The target is the eukaryotic large ribosomal subunit protein eL30.

Target sequence: MAAGKKQKKALESINTKLALVMKSGKCVLGLKQSLKTLRQGKSKLVIIANNTSPLRVSEIEYYAMLSKTDVFQYSGNNIELGTACGKYFRVATLSITDPGDSDIIKTIPTDQANQ

Starting nanobody sequence: QVQLVESGGGLVQPGGSLRLSCVASGFIYTPDSQYVWGWFRQAPGKEREGLSRISSGAGGVTSYSDSVKGRFTISRDNAKNTVYLQMNSLKPEDTAVYYCARVEFGPDEDDEERYWGQGTQVTVSS

A model of the two together, with the target as the first chain:
Amino acid sequence: MAAGKKQKKALESINTKLALVMKSGKCVLGLKQSLKTLRQGKSKLVIIANNTSPLRVSEIEYYAMLSKTDVFQYSGNNIELGTACGKYFRVATLSITDPGDSDIIKTIPTDQANQ
Amino acid sequence: QVQLVESGGGLVQPGGSLRLSCVASGFIYTPDSQYVWGWFRQAPGKEREGLSRISSGAGGVTSYSDSVKGRFTISRDNAKNTVYLQMNSLKPEDTAVYYCARVEFGPDEDDEERYWGQGTQVTVSS
Repeated sequence: MAAGKKQKKALESINTKLALVMKSGKCVLGLKQSLKTLRQGKSKLVIIANNTSPLRVSEIEYYAMLSKTDVFQYSGNNIELGTACGKYFRVATLSITDPGDSDIIKTIPTDQANQ
Repeated sequence: QVQLVESGGGLVQPGGSLRLSCVASGFIYTPDSQYVWGWFRQAPGKEREGLSRISSGAGGVTSYSDSVKGRFTISRDNAKNTVYLQMNSLKPEDTAVYYCARVEFGPDEDDEERYWGQGTQVTVSS
């Protein structure tokens, strides 16, 4: 199906933009640190792996709504998200506080960003 | 028990190519196995540097360090428990011992275990 090819290409684009954030910007990894950045108002974008429990997703979305921070649900699991961040461990949640040279904040499709 | 064995290193001229392989033994491959392969290198007097990684999933998410992006390509064959590193446009600064690594993920979120190979020497010199 054409949808599978389009989704893979979109994921590769997001992975490239994440790599640039890790190089030139500031990002915290993990639920606890991500929630902290939301409470502090420092978060610009939160990304959630696709295998995150519905309860955990609801918690993140609640804090993101209060801080008016966009949330993007990554199409890969927490192993794939961790790999995209250049890590060898699982990353279920991350929070970008400074995109650096990446245009990820401006270009990532989120429910809050555009209809 | 679990062993990672690298091969394919050697002496090569600048601009040349090499293909490294790393075979894992002592693992039981299943369709549900979750792990990440990685390649690292360490030159004399320097810290070990991560070069590339590939996840075990069907699509295989990859990531590269800036020092090798565009020149090196990671790939794997999950059925053979093998990871590869195709190294093109080699430079003298690529001279190092190259290590493969594999991180196995268990069912619990804190179940991560990392394994290292013995290393294979790559020398890029005229």

All structures and outcomes here are computed predictions, and none has been confirmed by experiment.

## R53F and V61H

What happens when the binder's CDR2 takes two aromatic rings, through R53F and V61H? The pair is predicted to impair binding, so the starting design remains the reference. Binder R53 lies against target T83, G86 and Y88 and hydrogen-bonds to that tyrosine, while binder V61 meets target E80, T83 and A84. The mutant cannot be placed reliably, and neither change can be blamed alone.

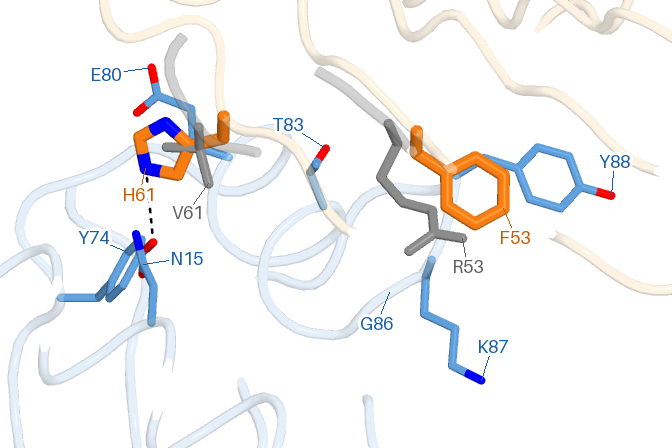
R53F and V61H near target E80, T83, G86 and Y88, with old side chains gray, new ones orange and target residues blue. Only one of the repeated predictions is pictured each time, with dashes for its possible hydrogen bonds; a bond that most other predictions lack is treated as absent in the text.

## S55T and F105Y

Do two small additions, S55T and F105Y, make a difference? Together they are expected to hurt, and both are dropped. Binder S55 only grazes target I79, E80 and T83, whereas F105 in CDR3 rests on target I79, F89 and R90. Either addition might crowd the interface, but the mutant's position is too uncertain to tell.

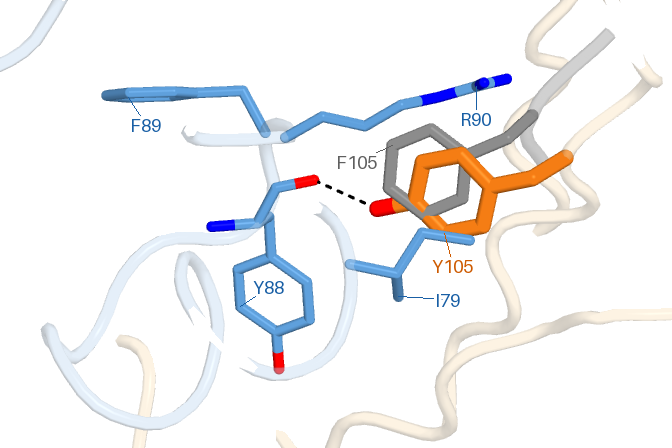
F105Y beside target I79, Y88, F89 and R90.

## V36I

What does one more carbon in CDR1 do, as in V36I? The calculation favors it, and this mutant becomes the reference. Valine meets target Y88; isoleucine keeps that contact and also reaches target I79. Binder S55 now settles against target E80 and T83 as well. The longer side chain probably fills a hydrophobic gap.

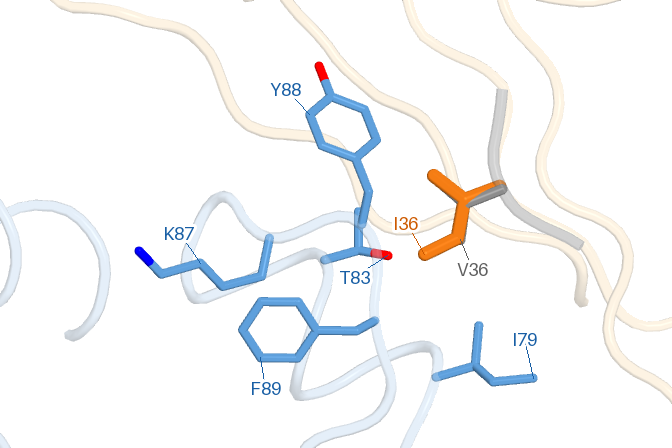
V36I among target I79, T83, Y88 and F89.

## G106L

Can CDR3 carry an extra side chain, with G106L? This mutant is inferior by the score, so glycine stays. Both residues hydrogen-bond to target R90 through the backbone, which leaves the result unexplained by contacts. Perhaps the loop needs glycine's flexibility.

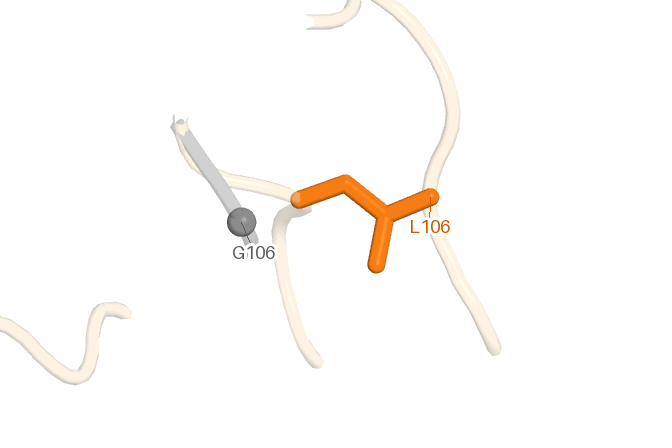
G106L in the binder's CDR3.

## Y35P

How about a proline in CDR1, Y35P? It is expected to hurt badly and is set aside. Binder Y35 only brushes target I79, yet the mutant has no dependable placement. Proline restricts the backbone and removes the aromatic ring, either of which could distort the loop.

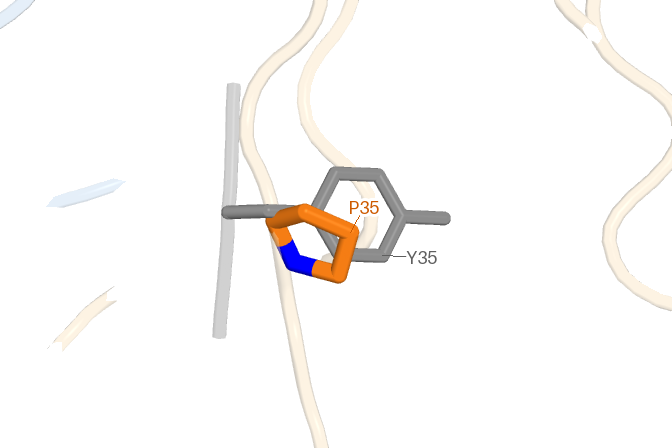
Y35P, with the mutant laid onto the reference's pose.

## W37Y and R53T

What follows from shrinking two side chains, with W37Y and R53T? The calculation strongly disfavors the pair, and the reference stands. W37 in CDR1 has only marginal contact with target Y88, while binder R53 both presses on and hydrogen-bonds to it. Threonine may be too short for that job, but no clear binding mode emerges, and W37Y could share the blame.

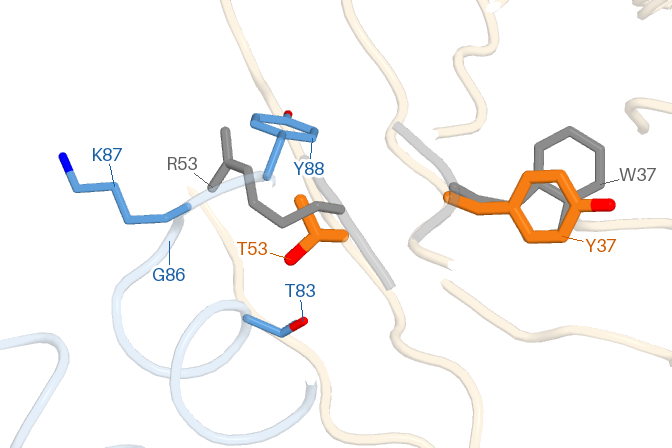
W37Y and R53T near target T83, G86, K87 and Y88.

## T62L

Does a more hydrophobic residue suit CDR2, as in T62L? Binding is predicted to be greatly impaired, so threonine is kept. It hardly meets target T83, and the mutant's placement is unresolved. Contacts explain little here, though threonine may support the local backbone shape.

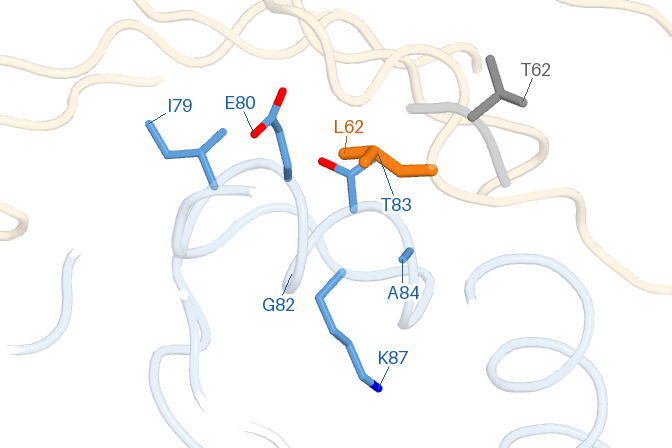
T62L laid onto the reference's pose, near target E80, T83 and A84.

## G57A

How much can a single methyl group matter, in G57A? The mutant is far inferior by the score and is discarded. G57 in CDR2 sits at the very edge of contact with target E80, and with alanine the complex becomes uncertain. The loop may need a turn that only glycine makes easily.

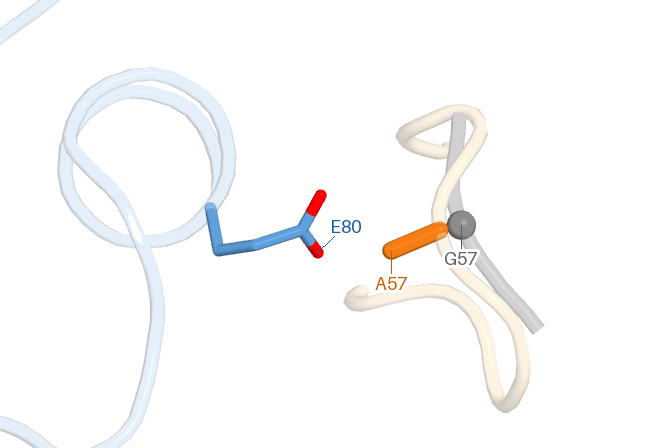
G57A beside target E80.

## G57L

Would a longer side chain there, G57L, behave differently? It too is expected to hurt greatly, and glycine remains. The faint contact with target E80 again gives way to an unreliable arrangement. Both results fit a site with little room for a side chain, or a backbone shape that requires glycine.

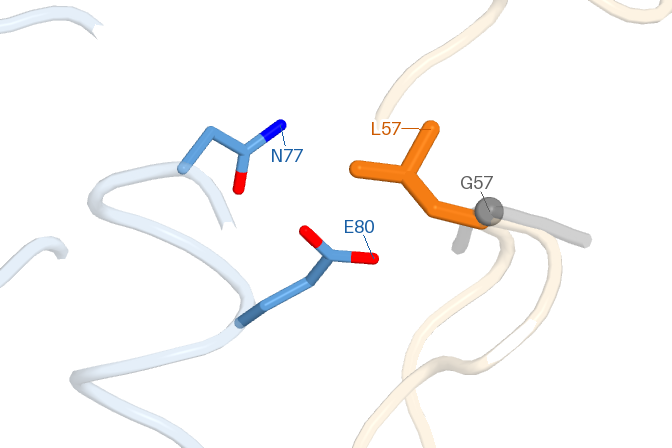
G57L laid onto the reference's pose, near target N77 and E80.

## F105E and G106L

What if F105E accompanies G106L? The combination is strongly disfavored by the calculation and is not kept. In the reference, binder F105 contacts target I79, F89 and R90, and the binder's G106 backbone bonds to that arginine; the mutant yields no trustworthy complex. G106L alone costs less, suggesting that glutamate adds harm by putting a charge against nonpolar groups, despite the arginine nearby.

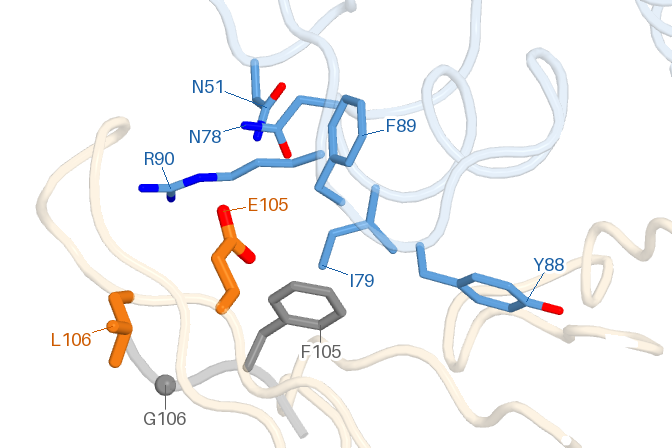
F105E and G106L near target I79, Y88, F89 and R90.

## E112Q

What comes of removing a charge from CDR3, with E112Q? The change is predicted to improve binding and joins the reference. Binder E112 meets target F89 in the starting design but has no stable contact once V36I is present. Glutamine lightly touches target Y88 and F89. A neutral amide may sit more comfortably beside these rings, although such faint contacts are thin evidence.

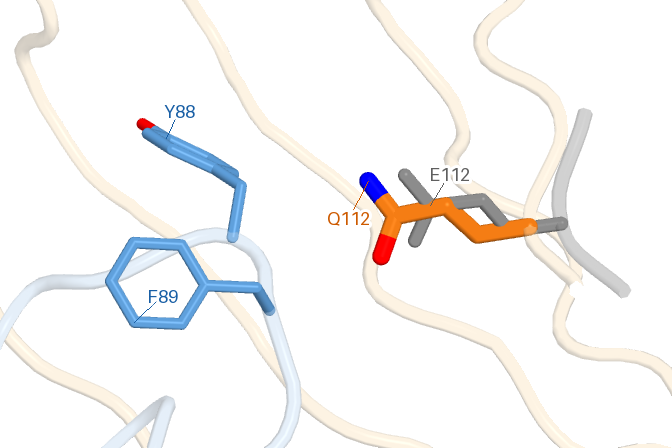
E112Q beside target Y88 and F89.

## F105M

Can a flexible hydrophobic chain replace a ring, as in F105M? It is expected to hurt severely, so phenylalanine stays. The ring lies against target I79, F89 and R90, whereas the methionine mutant cannot be positioned with confidence. Hydrophobicity alone seems insufficient, and the ring's flat shape probably matters.

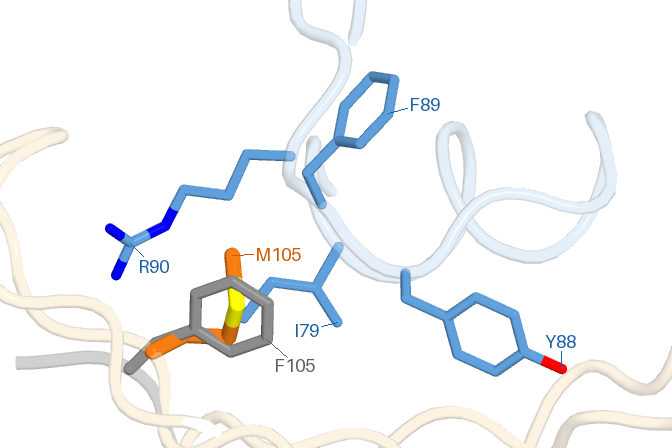
F105M laid onto the reference's pose, near target I79, F89 and R90.

## Y35F

Does losing a hydroxyl in CDR1 matter, with Y35F? The score is essentially unchanged, and the reference keeps tyrosine. Either ring skims target I79, though the mutant loses a hydrogen bond from binder S63 to the backbone of target T83. Set beside Y35P, this suggests that the ring or the backbone shape matters more than the hydroxyl.

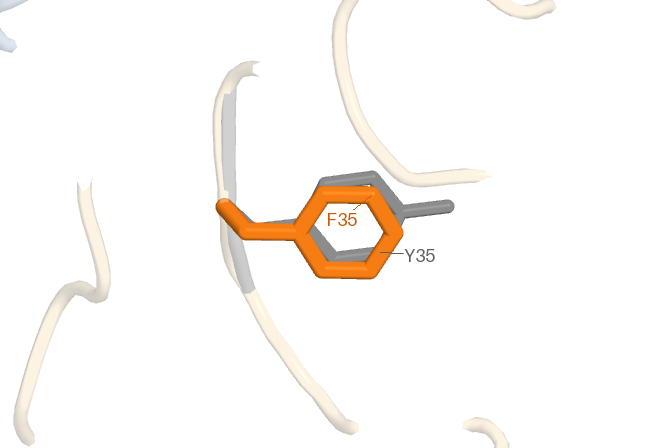
Y35F in the binder's CDR1.

## P31A and S55A

Where do two alanines, P31A and S55A, take the design? They are expected to help, and both enter the reference. Position 31 in CDR1 has no lasting target contact before or after. In CDR2, A55 keeps serine's contacts with target E80 and T83 and adds I79, while binder D111 regains a backbone hydrogen bond to target R90. A nonpolar methyl plausibly suits the target's isoleucine, but neither change is tested alone.

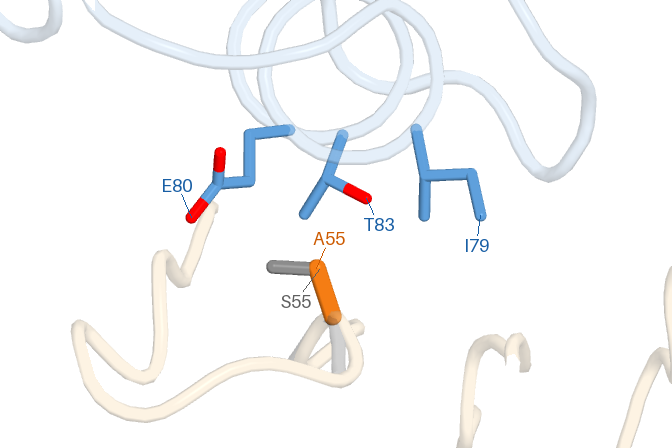
S55A beside target I79, E80 and T83.

## S56M

And what of a longer side chain next door, S56M? The calculation disfavors it heavily, and serine is retained. Serine makes glancing contact with target I79 and E80, while methionine finds no consistent partner. Hydrogen bonds from binder S63 to target T83 and from binder D111 to target R90 also disappear, suggesting a shift that extends beyond CDR2.

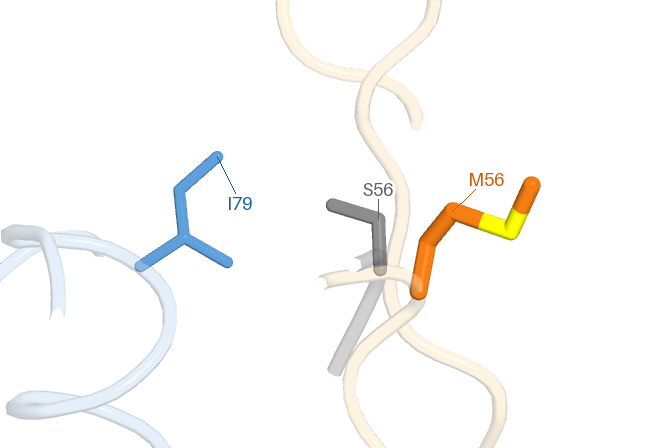
S56M near target I79.

## What eL30 wants from a binder

The best design of the series carries P31A, V36I, S55A and E112Q. It is far superior to the start by the score, and its interface is predicted with confidence.

Final sequence: QVQLVESGGGLVQPGGSLRLSCVASGFIYTADSQYIWGWFRQAPGKEREGLSRIASGAGGVTSYSDSVKGRFTISRDNAKNTVYLQMNSLKPEDTAVYYCARVEFGPDEDDQERYWGQGTQVTVSS

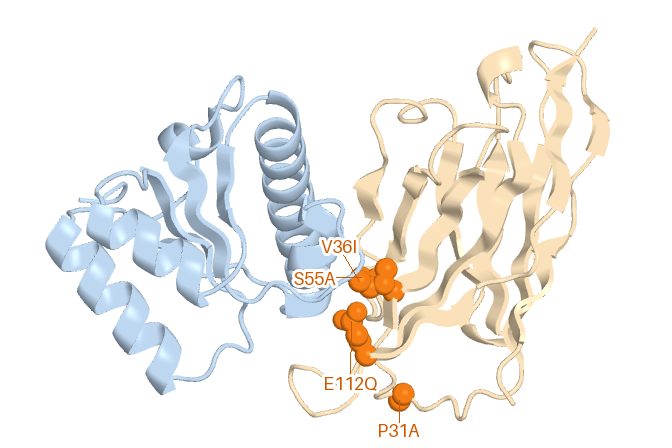
The final complex, with the target pale blue, the binder pale orange and side chains that differ from the start as orange spheres.

The predictions favor close packing around target I79 and Y88. Isoleucine at binder position 36 spans both, with binder Q34 on the former and F40 on the latter. Target Y88 also takes hydrogen bonds from binder R53 and the S52 backbone. Compact nonpolar side chains, binder A55 and V61, fit against the target helix bearing E80 and T83, and phenylalanine is preferred at binder position 105, against target I79, F89 and R90.

Polar contacts complete the modelled interface. The backbones of binder G106, D108, E109 and D111 hydrogen-bond to target R90, and binder S63 bonds to the backbone of target T83. The binder's acidic D66 and E109 form salt bridges with target K23 and R56, respectively, while neutral glutamine is favored over glutamate at binder position 112.

In the binder, the predictions argue against replacing G57 or G106, putting proline at 35, or introducing methionine at 56 or leucine at 62, even where direct contact is slight. They also favor keeping F105 and R53, though the evidence for R53 comes only from paired changes.